Engineer: The target is a lipid/polyisoprenoid-binding YceI-like domain-containing protein from Shewanella.

Target sequence: MLKWLTTLLLLIPFAHAADWQLDKSQSHLYAISIKAAEIAEVHRFTIASASLKNDQLFSLKVELASVESGVEQRDELLRSVLFEVAKYPDFRLSASLPDDWLAGVPLARVTPLDINGTLSLHGVKRTVPLKLNVVKISEQALLVVADEPVILNARDYGLVGGLHKLAQISQLDDISNLVPINFTLVLRKDD

Starting minibinder: METPAERLARQLEEILERLAGTGSAEDFVREFLGAQRYVEREMPVEERAEAFVLLNRVIVRAFRS

Predicted starting complex, target first:
Amino acid sequence: MLKWLTTLLLLIPFAHAADWQLDKSQSHLYAISIKAAEIAEVHRFTIASASLKNDQLFSLKVELASVESGVEQRDELLRSVLFEVAKYPDFRLSASLPDDWLAGVPLARVTPLDINGTLSLHGVKRTVPLKLNVVKISEQALLVVADEPVILNARDYGLVGGLHKLAQISQLDDISNLVPINFTLVLRKDD
Amino acid sequence: METPAERLARQLEEILERLAGTGSAEDFVREFLGAQRYVEREMPVEERAEAFVLLNRVIVRAFRS
């Protein structure tokens, strides 16, 4: 009387590794540099990746080498003199949404979101306020835009010396330490 | 006198108003992203900062109702 109990090992694949991922082709980030007290220049960056995990944990990475100012020689100076991309390749932002916040966002309506994020730049981390507008386009797509630009102070990130060198090379009296950041993010969820 | 950025924002707003009632949220976002690509490709550098701010206001307003 031998009972062979075959233990049925239930292999349940989990497809919940990442909730939302950046659509790179529809997302962008700009920094605004003010020089000579009145000239605003837009510097475009490519967002390397972003995700929203568990509907709550946001992270974003920009490769600083992707900077485009419209002048290739200036882009190279930004990489080597200001950002020092060989040593500090990344701009990183992280934030945590309030519990269950995304579930409460209605379709096709703007929902404001005021939170703090942690910004890592040039080897320094700082808390930055984020004033955002979120639109749930569909159950699989989000639009995130800044309600107000995020204002960075270069002094907080040890960048004043690099800005001074750039100003000297460019024969400018100054470049502002205040750098507004604006962005548009499209995030998509795999089905 | 309307700046180029103000003109673009007004044109986007007019397009989104025509889509109201028949267009999806995806249609609205497609037009908005198209306007942003126009800024990147066609507008003088000195006009782009204002344009991005105004376009963000237009898309937010389109979804506020």

Analyst: All structures here are computer models, and the effects on binding are predicted from them, not measured.

Engineer: How would binding to the target shift if the binder took on p.Arg57Lys?

Analyst: It would probably strengthen. Neither arginine nor lysine at this helix 3 position keeps a steady contact with the target, and both are positive, so the contacts don't explain the gain. This mutant becomes the template, the best design so far, on which further edits are made.

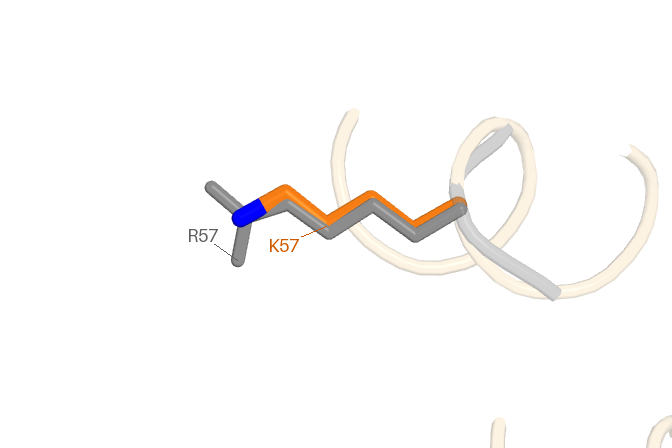
The p.Arg57Lys site, with no target residue near enough to draw; close-ups show the old side chain gray, the new one orange and target residues blue. Only one of the repeated predictions is pictured each time, with dashes for its possible hydrogen bonds; the description keeps to bonds found in a majority of the models.

Engineer: How does p.Met1Gly alter the way the binder recognises the target?

Analyst: Predicted recognition worsens sharply. The binder's Met1 sits in a terminal loop with no lasting target contact, yet the mutant cannot be placed reliably. The interface offers no explanation, and the template stays.

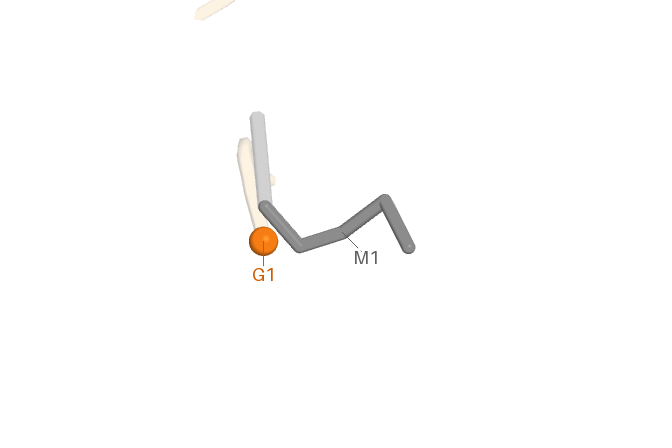
The p.Met1Gly site, with no target residue near enough to draw.

Engineer: Do p.Arg30Gln, p.Leu33His and p.Val53Ile together make this a weaker binder?

Analyst: Yes, it is predicted to be far weaker, with no trustworthy binding position, so the set is dropped. In the template's helix 2, Arg30 has no steady partner, while Leu33 rests against target Gln26 and Val186. Val53, in helix 3, only grazes target Asn182. This mutant alone cannot assign the blame.

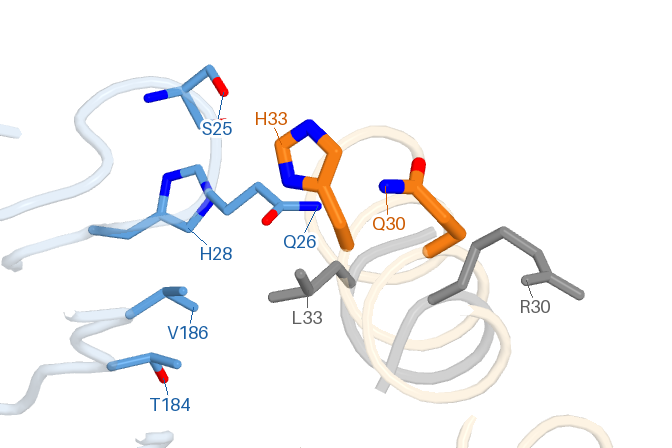
The p.Leu33His and p.Arg30Gln sites, with target Ser25, Gln26, His28, Thr184 and Val186.

Engineer: How would binding shift with p.Leu33His alone?

Analyst: It would likely weaken greatly, so the template stands. Leucine's contacts with target Gln26 and Val186 give way to an uncertain placement. In this template, the more polar histidine may be a poor substitute for that packing, and it suffices to reproduce the previous loss.

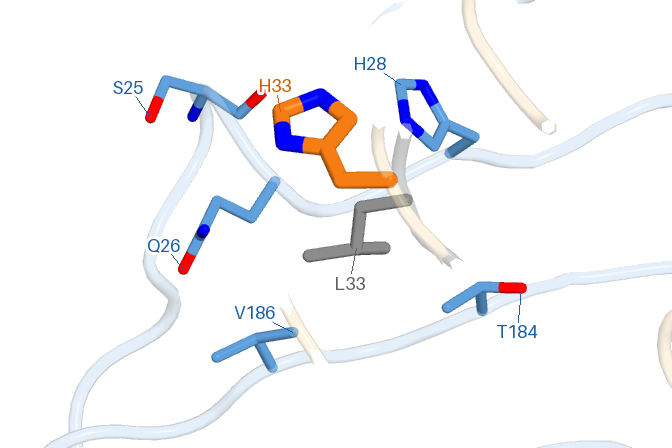
The p.Leu33His mutant laid onto the template's pose, with target Gln26, His28 and Val186.

Engineer: How does p.Phe32Lys alter recognition?

Analyst: Modelled recognition becomes much worse, with no dependable complex. The binder's Phe32, in helix 2, lies against Leu143, Val145 and Thr184 on the target's strands. That largely nonpolar patch presumably suits an aromatic ring better than a charge. Phenylalanine stays.

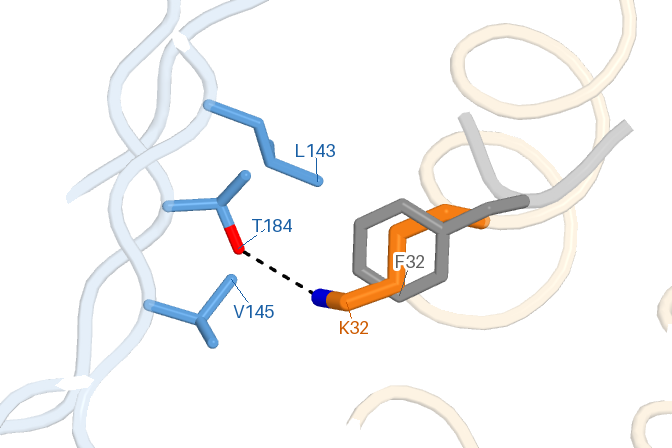
The p.Phe32Lys site, with target Leu143, Val145 and Thr184.

Engineer: Does p.Phe52Leu make this a weaker binder?

Analyst: Not weaker, just about equivalent in the prediction. Either side chain reaches from helix 3 to target Tyr30, suggesting that this contact needs no aromatic ring from the binder. The edit is not adopted here.

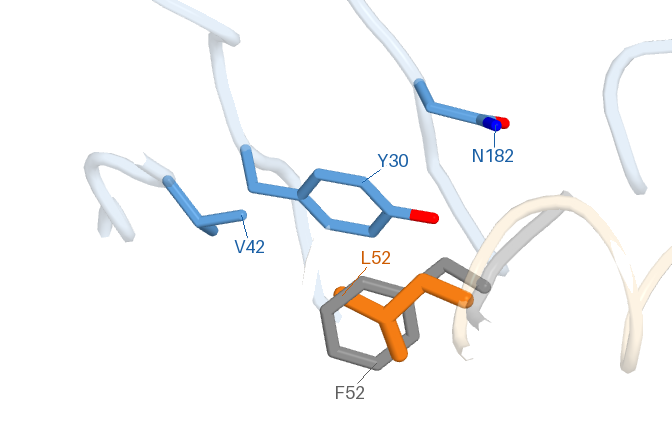
The p.Phe52Leu site, with target Tyr30, Val42 and Asn182.

Engineer: How would binding shift if the binder took on only p.Arg30Gln?

Analyst: It would probably hardly shift. Where arginine has no steady partner, glutamine brushes target Gln26 and Arg188, while binder Glu40 loses its hydrogen bond to target Tyr30. The template is unchanged.

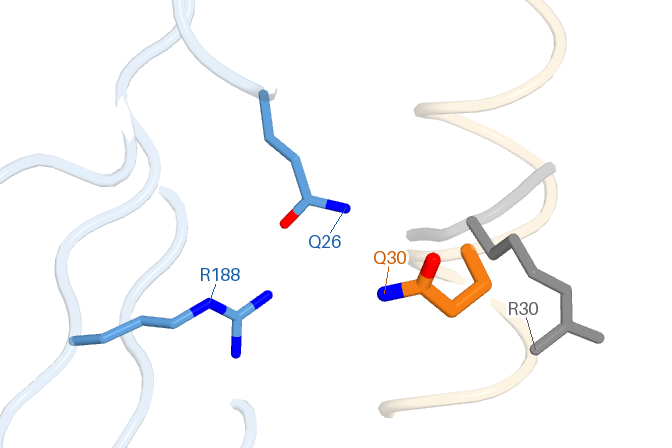
The p.Arg30Gln site, with target Gln26 and Arg188.

Engineer: How do p.Phe28Lys, p.Leu33His and p.Val45Arg together alter recognition?

Analyst: Predicted recognition improves greatly, and all three enter the template. In helix 3, binder Val45 only skims target Val42, whereas the longer arginine hydrogen-bonds to the backbone of Ser69 in a target loop. Binder position 28, in helix 2, has no steady target contact either way. Binder His33 keeps leucine's contact with target Gln26 but not Val186. Elsewhere, binder Asn56 gains a hydrogen bond to target Thr184, while binder Gln36 and Phe63 lose packing against target Thr184 and Arg109, respectively.

The arginine's reach is a plausible contributor, but its effect is not isolated. Notably, the histidine that is harmful alone is accommodated in this company.

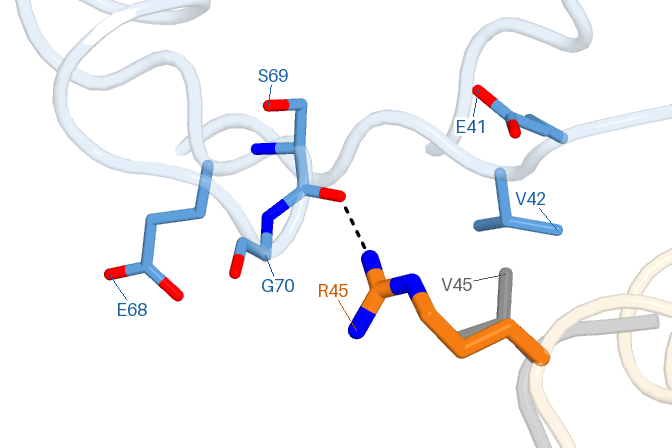
The p.Val45Arg site, with target Glu41, Val42, Glu68, Ser69 and Gly70.

Engineer: Does p.Phe63Val make this a weaker binder?

Analyst: Yes, it is expected to be much weaker, and its placement is unresolved. The binder's Phe63, late in helix 3, nestles against target Ala108, Val110 and Val135, with a backbone-to-backbone hydrogen bond to Val110. Valine is shorter and less suited to a helix, so it may fill that space poorly. Phenylalanine stays.

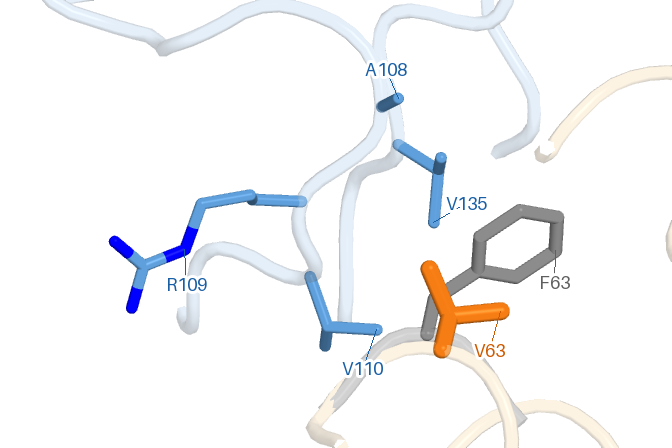
The p.Phe63Val site, with target Ala108, Arg109, Val110 and Val135.

Engineer: How would binding shift with p.Phe32Thr, p.Asn56Ser and p.Ser65Gln?

Analyst: It would likely weaken severely, leaving no credible arrangement, so none is kept. The template's Phe32 touches target Thr184. Its Asn56, in helix 3, meets target Val145 and hydrogen-bonds to Asn182 and Thr184, while its terminal Ser65 just grazes target Arg109. Shortening two interface side chains could explain the loss, though the effects cannot be separated.

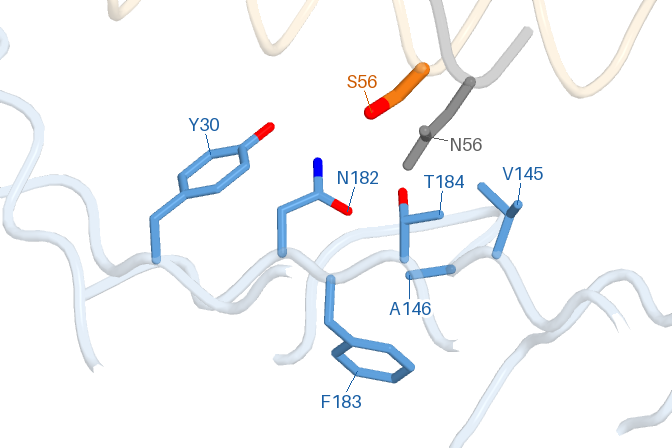
The p.Asn56Ser site, with target Tyr30, Val145, Asn182 and Thr184.

Engineer: How does p.Glu26Leu alter recognition?

Analyst: Computed recognition is far worse, so glutamate stays. Both side chains contact target Ile137 from helix 2, while binder Glu40 loses a hydrogen bond to target His28. Removing a negative charge near target Arg188 may matter, but the contacts don't clearly explain so large a loss.

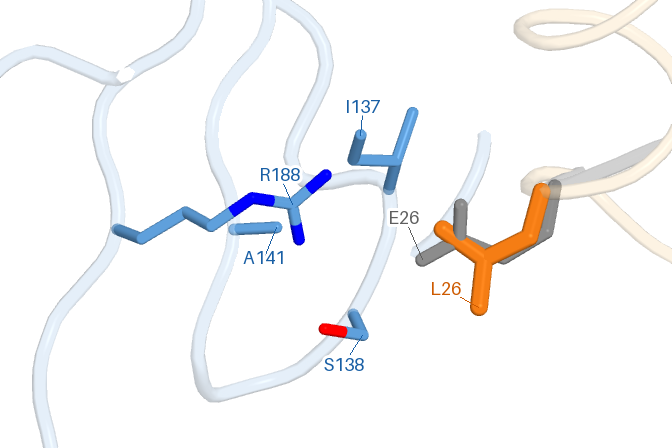
The p.Glu26Leu site, with target Ile137, Ser138, Ala141 and Arg188.

Engineer: Does p.Ala25Lys make this a weaker binder?

Analyst: Yes, far weaker by prediction, with no reliable fit. The binder's Ala25, in helix 2, tucks against target Ile137, where a long, charged side chain is probably hard to accommodate. The template keeps alanine.

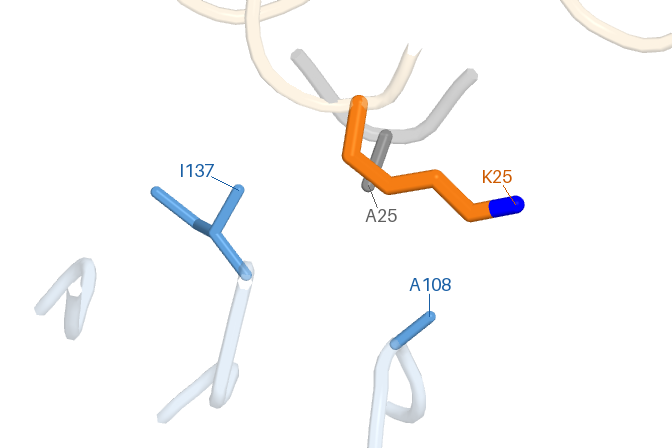
The p.Ala25Lys site, with target Ala108 and Ile137.

Engineer: How would binding shift if the binder took on p.Phe52Arg?

Analyst: It would likely weaken a great deal, and the edit is dropped. Binder Phe52 leans on target Tyr30, whereas the mutant finds no convincing position. Since leucine is tolerated here, the likelier problem is arginine's charge or length rather than the missing ring.

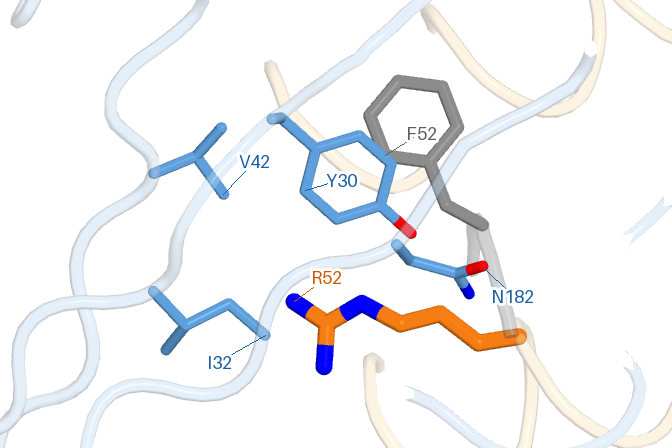
The p.Phe52Arg site, with target Tyr30, Ile32, Val42 and Asn182.

Engineer: How do p.Glu40Asp, p.Glu46Lys and p.Asn56Phe alter recognition?

Analyst: Predicted recognition worsens greatly, so the template stands. At binder position 40, in helix 2, aspartate keeps the hydrogen bond to target His28 and the salt bridge with Arg44, but loses the bond to Tyr30. In helix 3, Lys46 loses glutamate's faint contact with target Ala40. Binder Phe56 spreads across target Tyr30, Val145, Asn182, Phe183 and Thr184, without asparagine's hydrogen bonds. Binder Glu26 gains a salt bridge with target Arg188, and binder Ala49 leaves target Ile32. Covering polar groups without bonding to them may be costly.

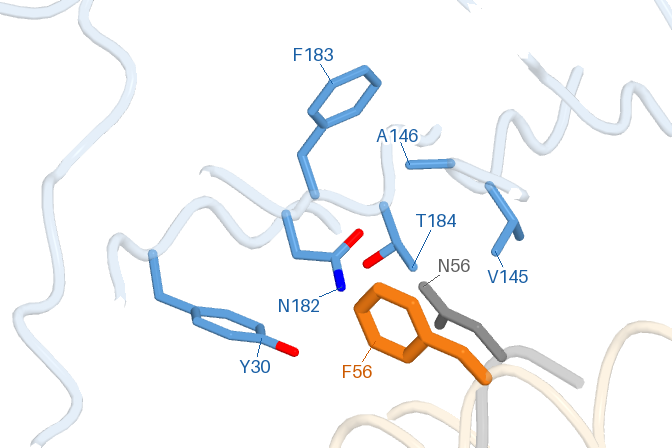
The p.Asn56Phe site, with target Tyr30, Val145, Asn182, Phe183 and Thr184.

Engineer: Does p.Glu40Asp alone make this a weaker binder?

Analyst: Not weaker, just roughly equivalent as modelled, and it is not adopted. The shorter acid keeps the salt bridge with target Arg44 but loses the hydrogen bonds to His28 and Tyr30, while binder Gln36 picks up one to target His28. Charge may matter more than reach here. The previous loss therefore probably stems from the other edits or the combination.

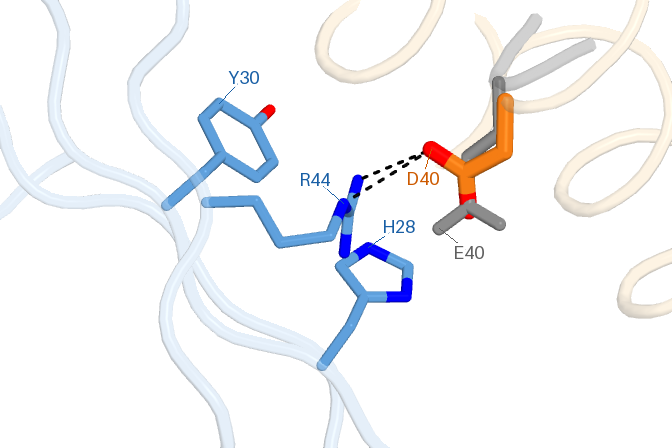
The p.Glu40Asp site, with target His28, Tyr30 and Arg44.

Engineer: How would binding shift if the current template took on p.Phe52Leu?

Analyst: It would probably strengthen, and this mutant becomes the template. Leucine keeps the contact with target Tyr30, adds Val42, and hydrogen-bonds through its own backbone to target Asn182. Binder Val53 now meets target Pro149 and Asn182, and binder Glu26 forms a salt bridge with target Arg188. In exchange, binder Glu40 and Asn56 lose hydrogen bonds to target His28 and Thr184, respectively, and binder Phe63 leaves target Ala108. The smaller side chain may let this template settle differently, although the same edit is neutral in the earlier one.

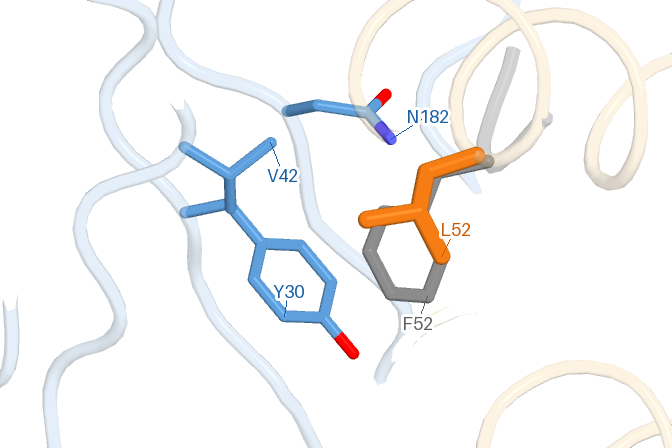
The p.Phe52Leu site, with target Tyr30, Val42 and Asn182.

Engineer: How do p.Glu26Trp, p.His33Thr and p.Phe63Met alter recognition?

Analyst: Recognition is expected to be much worse, and none is kept. Binder Trp26 covers target Ile137, Ala141, Val186 and Arg188 but forfeits the salt bridge. Binder Thr33 still touches and hydrogen-bonds to target Gln26, and binder Met63 still meets target Val135. The binder's Arg37 gains a bond to the backbone of target Ser25, and its Glu40 rests against target Arg44. However, its Leu52 loses the bond to target Asn182, and its Val53 parts from target Pro149 and Asn182. The lost charge pair may contribute, but no edit is isolated.

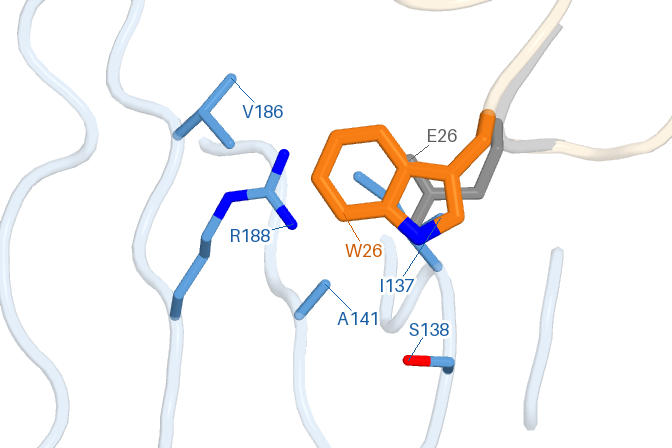
The p.Glu26Trp site, with target Ile137, Ala141, Val186 and Arg188.

Engineer: Do p.Ala25Tyr, p.Phe32Trp and p.Lys57His make this a weaker binder?

Analyst: Yes, a far weaker one is predicted, with its placement in doubt, so the template stays. Binder Ala25 and Phe32 contact target Ile137 and Thr184, respectively. In this template, Lys57 forms a salt bridge with target Asp147 and hydrogen-bonds to that residue's backbone. Crowding from the larger rings, loss of the positive charge, or both could be responsible.

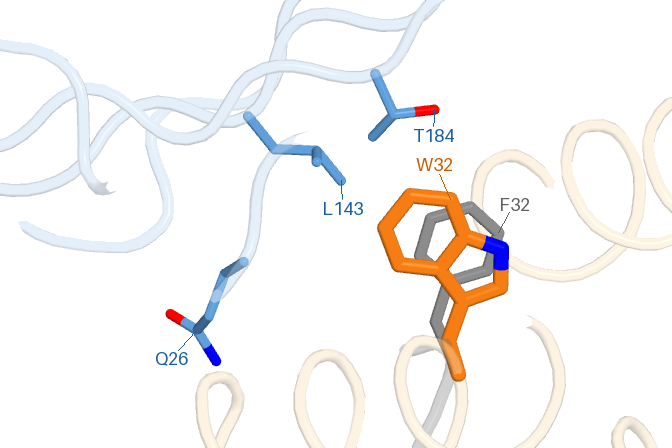
The p.Phe32Trp site, with target Gln26, Leu143 and Thr184.

Engineer: Which design is best overall?

Analyst: The one carrying p.Phe28Lys, p.Leu33His, p.Val45Arg, p.Phe52Leu and p.Arg57Lys. It is predicted to bind far better than the starting design, and its interface is modelled with confidence.

Final sequence: METPAERLARQLEEILERLAGTGSAEDKVREFHGAQRYVEREMPREERAEALVLLNKVIVRAFRS

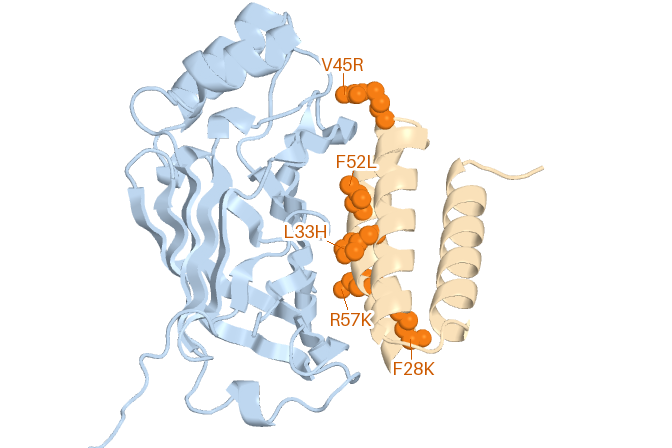
The whole final complex, with the target pale blue, the binder pale orange and side chains that differ from the start as orange spheres.

Engineer: What does this target want from a binder?

Analyst: The predictions favor two helices laid across the target's strands, with nonpolar side chains of suitable size: small binder Ala25 beside Val29 at target Ile137, binder Phe32 at target Thr184, binder Leu52 at target Tyr30 and Val42, and binder Phe63 at target Val135.

Among polar contacts, they favor binder Asn56 bonding to target Asn182 and nearby backbone, acids at binder positions 26 and 40 facing target Arg188 and Arg44, and binder Lys57 facing target Asp147. Binder Arg45 and His33 reach the backbones of target Ser69 and Gln26, but are supported only as a set with binder Lys28.

They disfavor positive charges at binder positions 25, 32 and 52, valine at 63, leucine at 26 and, for unclear reasons, glycine at 1. Mutants that trade polar bonds for bulky rings at 26 or 56 also fare poorly, though other edits accompany those swaps. At positions 33 and 52, an edit's predicted value depends on the rest of the binder.